Researcher: The target is a PedN-like acyl carrier protein from Profftella: MTKNNIFNVIKKNILDTLPKISPHIISYEKKLVDLGANSVDRIEIIIMSMKDLNIKIPLLNFSKVSTIEDLINVFFAKLN

The starting binder is a nanobody: EVQLVESGGGLVQAGGSLRLSCVASGITIEDSGMAWYRQPPGNERDWVATIVDEDLLYADSVKGRFTVSRDNAKNTLYLQMNSLEPEDTATYYCWDYYRKIWGQGTLVTVSS

Predicted structure:
Amino acid sequence: MTKNNIFNVIKKNILDTLPKISPHIISYEKKLVDLGANSVDRIEIIIMSMKDLNIKIPLLNFSKVSTIEDLINVFFAKLN
Amino acid sequence: EVQLVESGGGLVQAGGSLRLSCVASGITIEDSGMAWYRQPPGNERDWVATIVDEDLLYADSVKGRFTVSRDNAKNTLYLQMNSLEPEDTATYYCWDYYRKIWGQGTLVTVSS
């Protein structure tokens, strides 16, 4: 699983959770909070991304996640 | 068919307790992330609690008063609500993250 494939999974779940966001503002360096995701939105994005990637990661492992790249790196480490 | 049915709501005085149930049919809730939400009269639906795998998460307004749990043998999600306050008055809904389905809701009214 490549980082770009993981990014596309996360992007889909961001758009599902925050449907008013334009897709082209979603990038590796963007912070979830800057996209308008509150803590509940963040948890939904994480849960659905774990489902789509078919992995289970304790939620504590996401406590220091700020950017989309941070989130990609947590998933990438589990998958590779 | 997949269905979530909440029960256990009712009228209770402030300081009291209630236990809500959400019975699932057509699915196994153990395999999913589950949540409780509530909708106060005339307001939007607010998140209350989440259970996914072994992780439990709570809204700040309910921490220490509410406990989410599930009984896999009964395929049932629970919300134990203690030290109830009038602002806890709402229709409570369960939510299945994976299937994206809501229950029908159960009304909780907390009187002063």
């Amino acid at each position: 699983m490549t980082k770009n494939n993981i990014f596309n999974v996360i992007k889909k779940n961001i758009l599902d959770t925050l449907p008013k966001i334009s897709p082209h503002i979603i990038s590796y360096e963007k912070k979830l909070v800057d996209l308008g995701a509150n803590s509940v939105d963040r948890i939904e994005i994480i849960i659905m991304s774990m489902k789509d990637l078919n992995i289970k990661i304790p939620l504590l492992n996401f406590s220091k996640v700020s950017t989309i790249e941070d989130l990609i790196n947590v998933f990438f480490a589990k998958l590779n | 068919e997949v269905q979530l049915v909440e029960s256990g709501g009712g009228l209770v005085q402030a300081g009291g307790s209630l236990r809500l149930s959400c019975v699932a049919s057509g699915i196994t809730i153990e395999d999913s992330g589950m949540a409780w939400y509530r909708q106060p009269p005339g307001n939007e639906r607010d998140w209350v609690a989440t259970i996914v795998d072994e992780d439990l998460l709570y809204a700040d307004s309910v921490k220490g008063r509410f406990t989410v749990s599930r009984d896999n043998a009964k395929n049932t999600l629970y919300l134990q609500m203690n030290s109830l306050e009038p602002e806890d008055t709402a229709t409570y809904y369960c939510w299945d993250y994976y299937r994206k389905i809501w229950g029908q809701g159960t009304l909780v009214t907390v009187s002063s």

Where do they meet?

Modeller: At a largely hydrophobic helical patch and an adjoining loop. Binder W47, in the framework, touches target V40. In CDR2, V52 lies against target I47 and L59, L57 against target I43 and L59, and D53 and D55 make polar contacts. In CDR3, Y97 covers target E44 and I47, and Y98 target I47 and K51. Numbering is sequential along each chain, not an antibody scheme. All structures and outcomes here are computed, not measured.

Researcher: Is the first step, D53G/L57A/Y98L, predicted to retain less affinity than the start?

Modeller: Yes, far less. The substitutions remove the carboxylate paired with target K56 and shrink two packing side chains. No reliable pose emerges, and their separate effects are unknown.

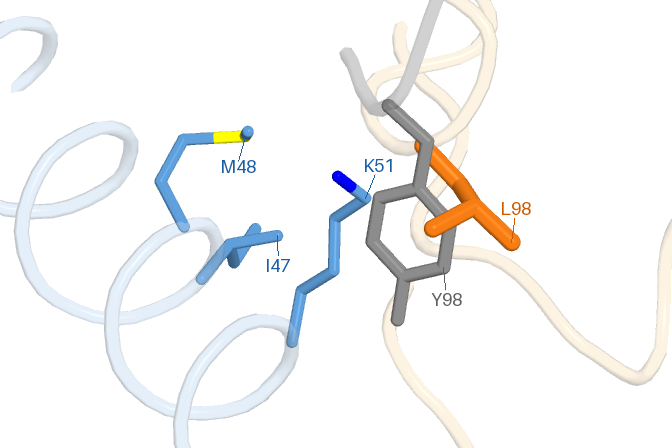
Y98L near target I47, M48 and K51, with the old side chain gray, the new one orange and target residues blue. Each close-up shows one of several predicted models, with close polar atoms joined by dashes; only those that persist from model to model count as bonds in the text.

Researcher: Describe the predicted binding consequence of L57F/Y98N.

Modeller: Essentially none, so the start remains the current lead. The pose shifts: binder position 57 leaves target I43 and L59 for I47, M50, K51 and K56, while binder N98 has no stable partner. New packing by binder F57, W47 and T50 may offset the losses.

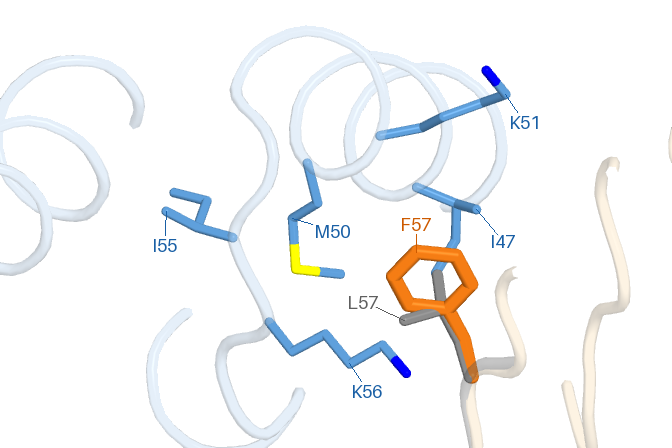
L57F near target I47, M50, K51 and K56, with the old binder laid onto the new pose.

Researcher: How does Y98R compare with the current lead?

Modeller: Its predicted affinity falls far short. There is no dependable pose to interpret, but flexible, charged arginine may be a poor replacement for a ring lying against target I47 and the positive K51.

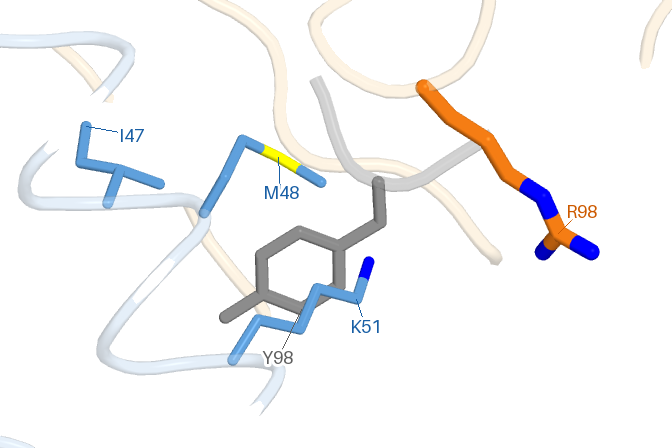
Y98R near target I47, M48 and K51.

Researcher: Is V52Y favourable or unfavourable for binding?

Modeller: Favourable in the prediction, and it becomes the current lead. Tyrosine keeps valine's contacts with target I47 and L59 and also reaches M50. Covering more hydrophobic surface apparently outweighs losing the salt bridge between binder D53 and target K56.

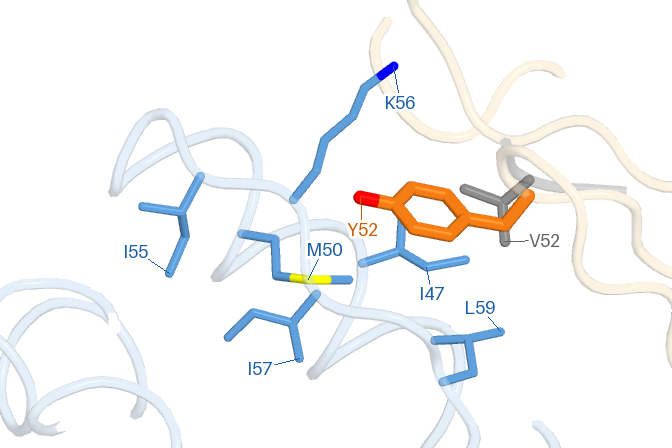
V52Y near target I47, M50 and L59.

Researcher: Does Y52F/Y97R retain less affinity than the current lead?

Modeller: Yes, it is expected to retain much less. Binder F52 keeps tyrosine's partners. Binder R97 keeps target E44 and I47, adding M48 and a salt bridge to E44, while binder K100 loses its bridge to target D16. These contacts do not readily explain so large a drop.

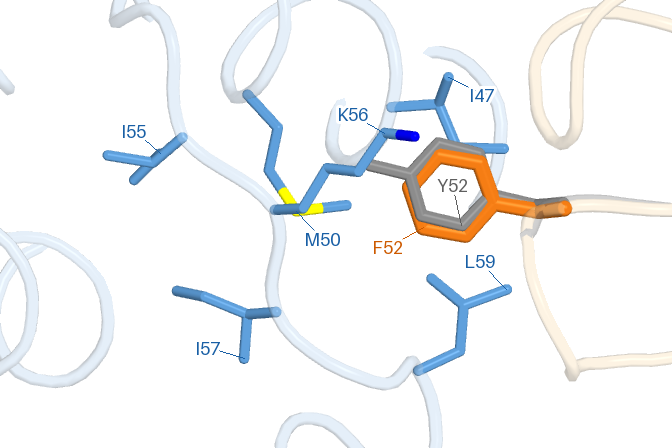
Y52F near target I47, M50 and L59.

Researcher: Sum up the binding consequence of D55L.

Modeller: A steep predicted decline. Leucine still touches target L59 but cannot make aspartate's hydrogen bond to its backbone. That bond probably matters, and the return of binder D53's bridge to target K56 does not compensate.

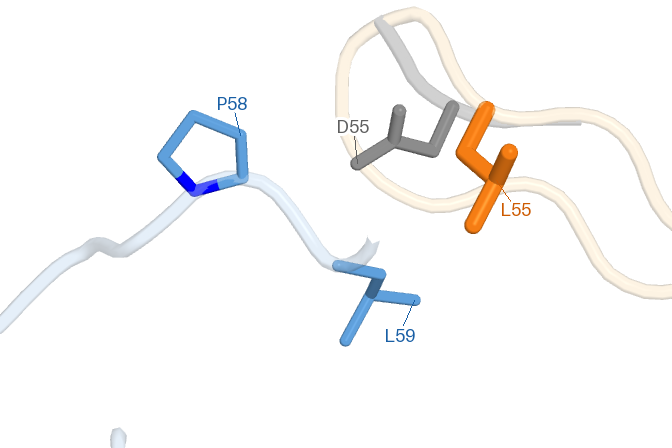
D55L near target P58 and L59.

Researcher: How does G33A/L56I compare in affinity?

Modeller: It is predicted to outperform the current lead, and both substitutions carry forward. In CDR1, alanine's methyl reaches target I47, where glycine had no lasting contact. Binder position 56 has no steady partner before or after. Binder K100 also switches its salt bridge from target D16 to E44, and binder Y98 leaves target I47, so the methyl is only one possible cause.

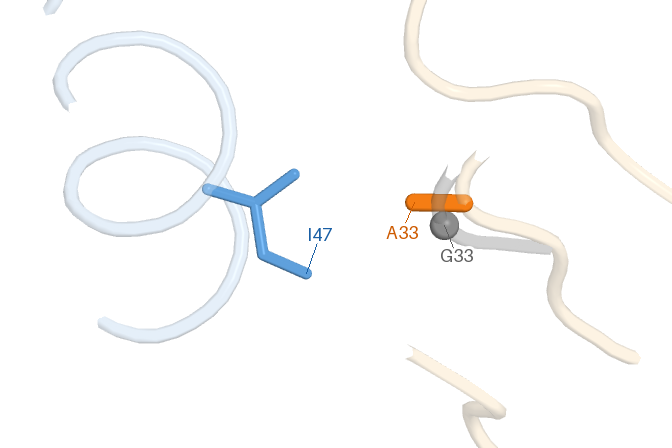
G33A near target I47.

Researcher: State whether Y52W/Y97W is favourable or unfavourable.

Modeller: Strongly unfavourable for modelled binding. Both tryptophans keep the tyrosines' partners, with W52 adding target K56 and I57, and W97 adding target I43. But binder A33 loses target I47, and binder W47 loses target I43. The bulkier rings may displace their neighbours.

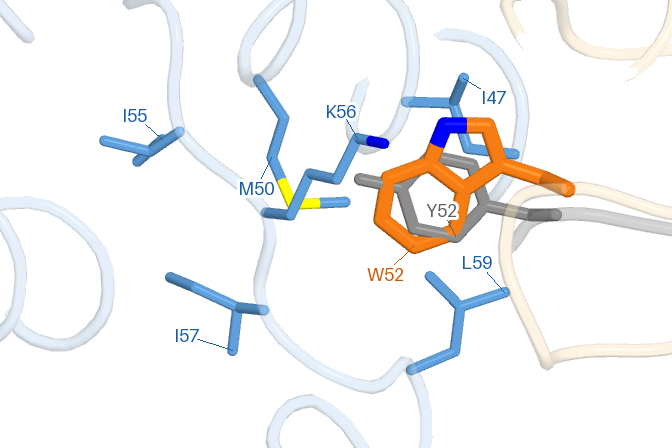
Y52W near target I47, M50, K56, I57 and L59.

Researcher: Does Y98M retain less affinity than the current lead?

Modeller: Yes, far less, as computed. The tyrosine now rests on target M48 and K51. Methionine keeps K51 and gains a backbone hydrogen bond to it, but loses M48. A broad ring may suit these long side chains better than a narrow, flexible one does.

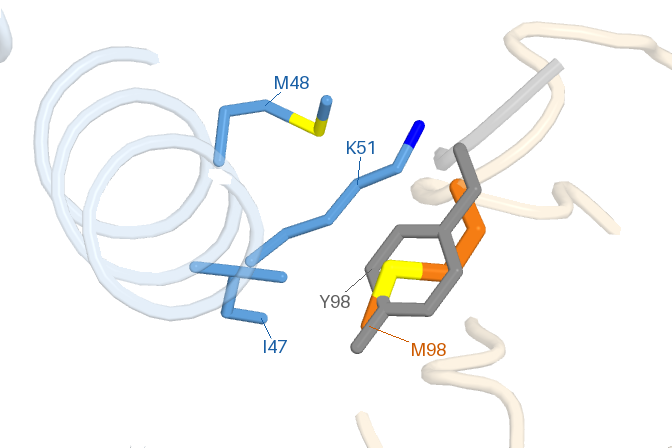
Y98M near target I47, M48 and K51.

Researcher: Briefly, what does Y52F/Y97F/Y98M do to binding?

Modeller: It brings a large predicted decline. Binder position 52 loses target I47, position 98 loses target M48, and F97 keeps tyrosine's partners. Y98M alone is already costly, so this step says little about the hydroxyls at 52 and 97.

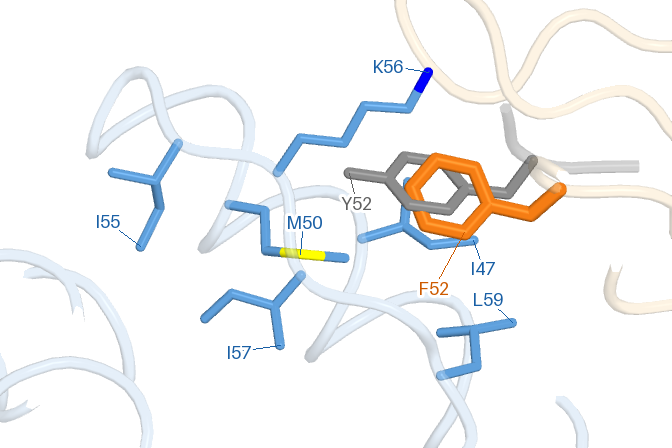
Y52F near target I47, M50 and L59.

Researcher: How does A33L/L57I/Y98F compare with the current lead?

Modeller: It falls far short in predicted affinity. The original residues touch target I47, I43, L59, M48 and K51 between them, but the variant cannot be placed reliably. Leucine might crowd the space that alanine fits, though no single substitution can be blamed.

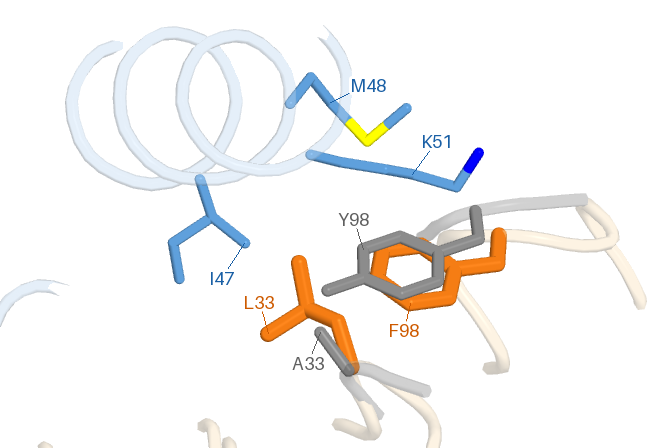
Y98F and A33L near target I47, M48 and K51.

Researcher: Is T28I/S32H/D55E favourable or unfavourable?

Modeller: Favourable for predicted binding, and all three enter the current lead. Aspartate touches target L59 and bonds to its backbone. Glutamate, one methylene longer, hydrogen-bonds to the backbones of both target L59 and L60 and lies against P58 and L59. Binder positions 28 and 32 make no stable contact either way, so D55E is the likeliest contributor, although it is not isolated.

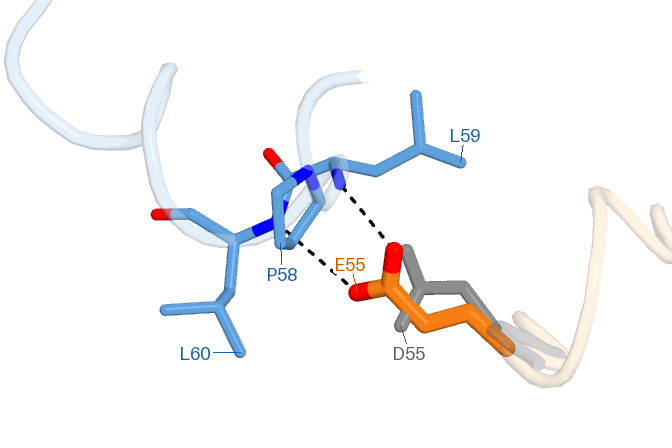
D55E near target P58, L59 and L60.

Researcher: Does Y52F/E55D/Y98N retain less affinity?

Modeller: Yes, the prediction is far less. It shortens the side chain reaching the target's L59 and L60 backbone, removes the ring on target K51 and drops a hydroxyl at binder position 52. Without a trustworthy pose, the cause stays uncertain.

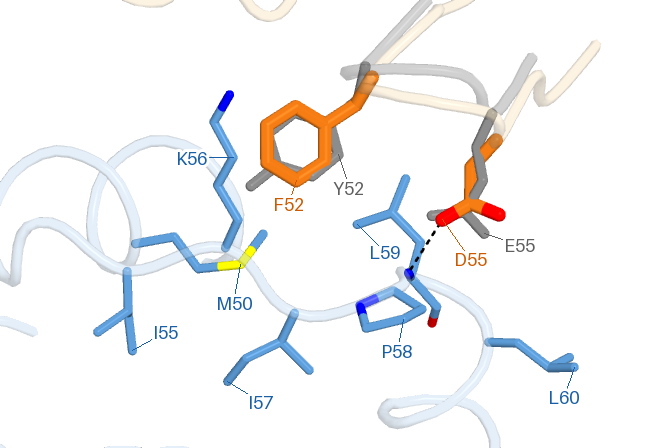
Y52F and E55D near target M50, P58, L59 and L60.

Researcher: Describe the predicted binding consequence of T50V.

Modeller: Decline. Threonine only grazes target I43 and I47, whereas valine settles against I43. Binder Y37 gains target V40, but binder L57 loses target I43 and binder Y52 loses target I47. Swapping a hydroxyl for a methyl seems to disturb the surrounding packing.

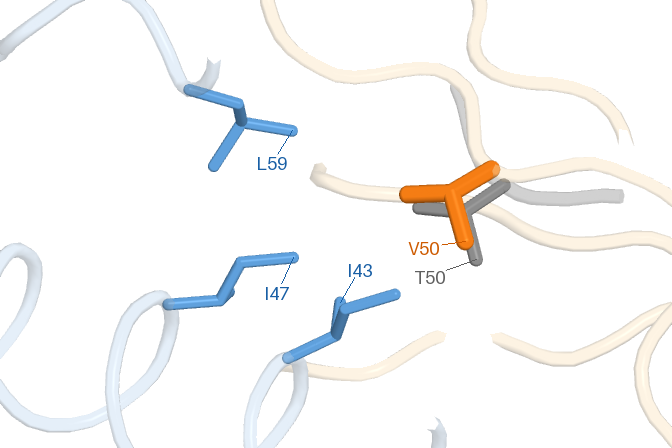
T50V near target I43, I47 and L59.

Researcher: How does Y52F alone compare?

Modeller: Its expected affinity closely matches the current lead, which keeps tyrosine. Phenylalanine preserves the contacts with target I47, M50 and L59 and adds K56. The ring appears to matter more than the hydroxyl, suggesting that earlier losses involving Y52F owe more to the accompanying substitutions.

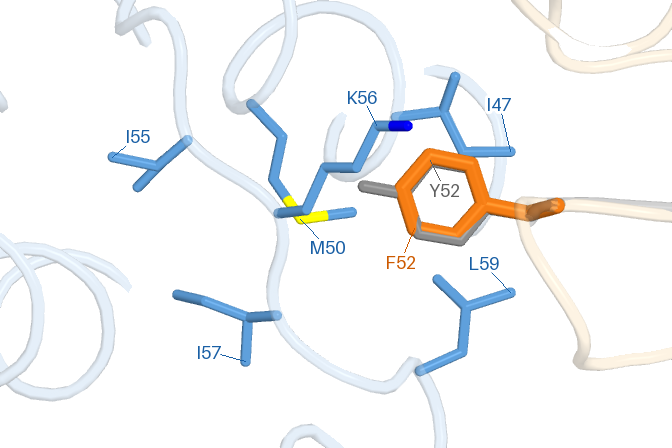
Y52F near target I47, M50, K56 and L59.

Researcher: State whether E55G is favourable or unfavourable.

Modeller: Very unfavourable for computed binding. Glycine gives up the packing against target P58 and L59 and both hydrogen bonds to the target backbone. As with D55L, removing the carboxylate seems to release an anchor.

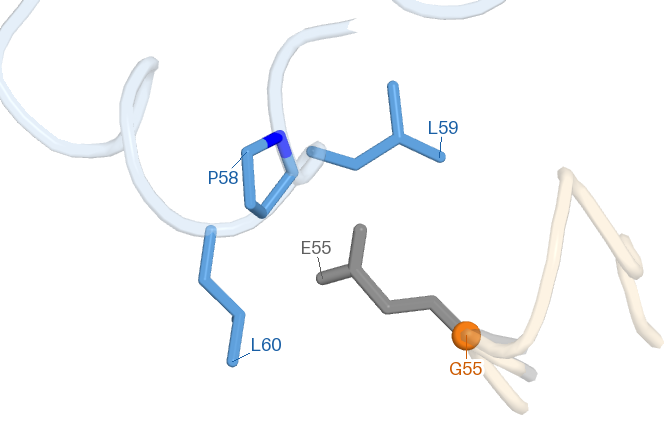
E55G near target P58, L59 and L60.

Researcher: Which design is best overall?

Modeller: The one carrying T28I/S32H/G33A/V52Y/D55E/L56I, which has a confidently modelled interface and is predicted to bind far better than the start: EVQLVESGGGLVQAGGSLRLSCVASGIIIEDHAMAWYRQPPGNERDWVATIYDEEILYADSVKGRFTVSRDNAKNTLYLQMNSLEPEDTATYYCWDYYRKIWGQGTLVTVSS

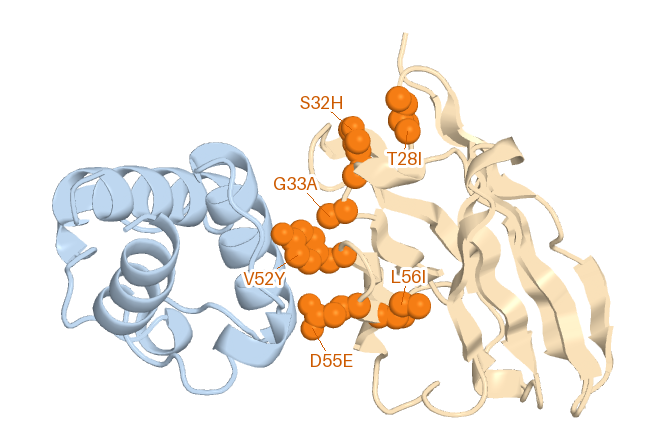
The final complex, with the target pale blue, the binder pale orange and side chains that differ from the start as orange spheres.

Researcher: What does this target want from a binder?

Modeller: The predictions favour closely fitted hydrophobic cover around target I47. That means a small alanine at binder position 33, tyrosine or phenylalanine at 52 extending to target M50 and L59, and binder W47 and L57 over target V40, I43 and L59. They also favour a carboxylate at binder position 55, probably best as glutamate, bonding to the target backbone at L59 and L60. In CDR3, the preferred design keeps Y97 on target E44 and I47, Y98 on target K51, and K100 paired with target E44.

They disfavour losing the carboxylate at binder position 55, arginine or methionine at 98, valine at 50, and tryptophans at 52 and 97 together. Added contacts do not by themselves improve predicted binding, particularly when neighbouring residues lose theirs.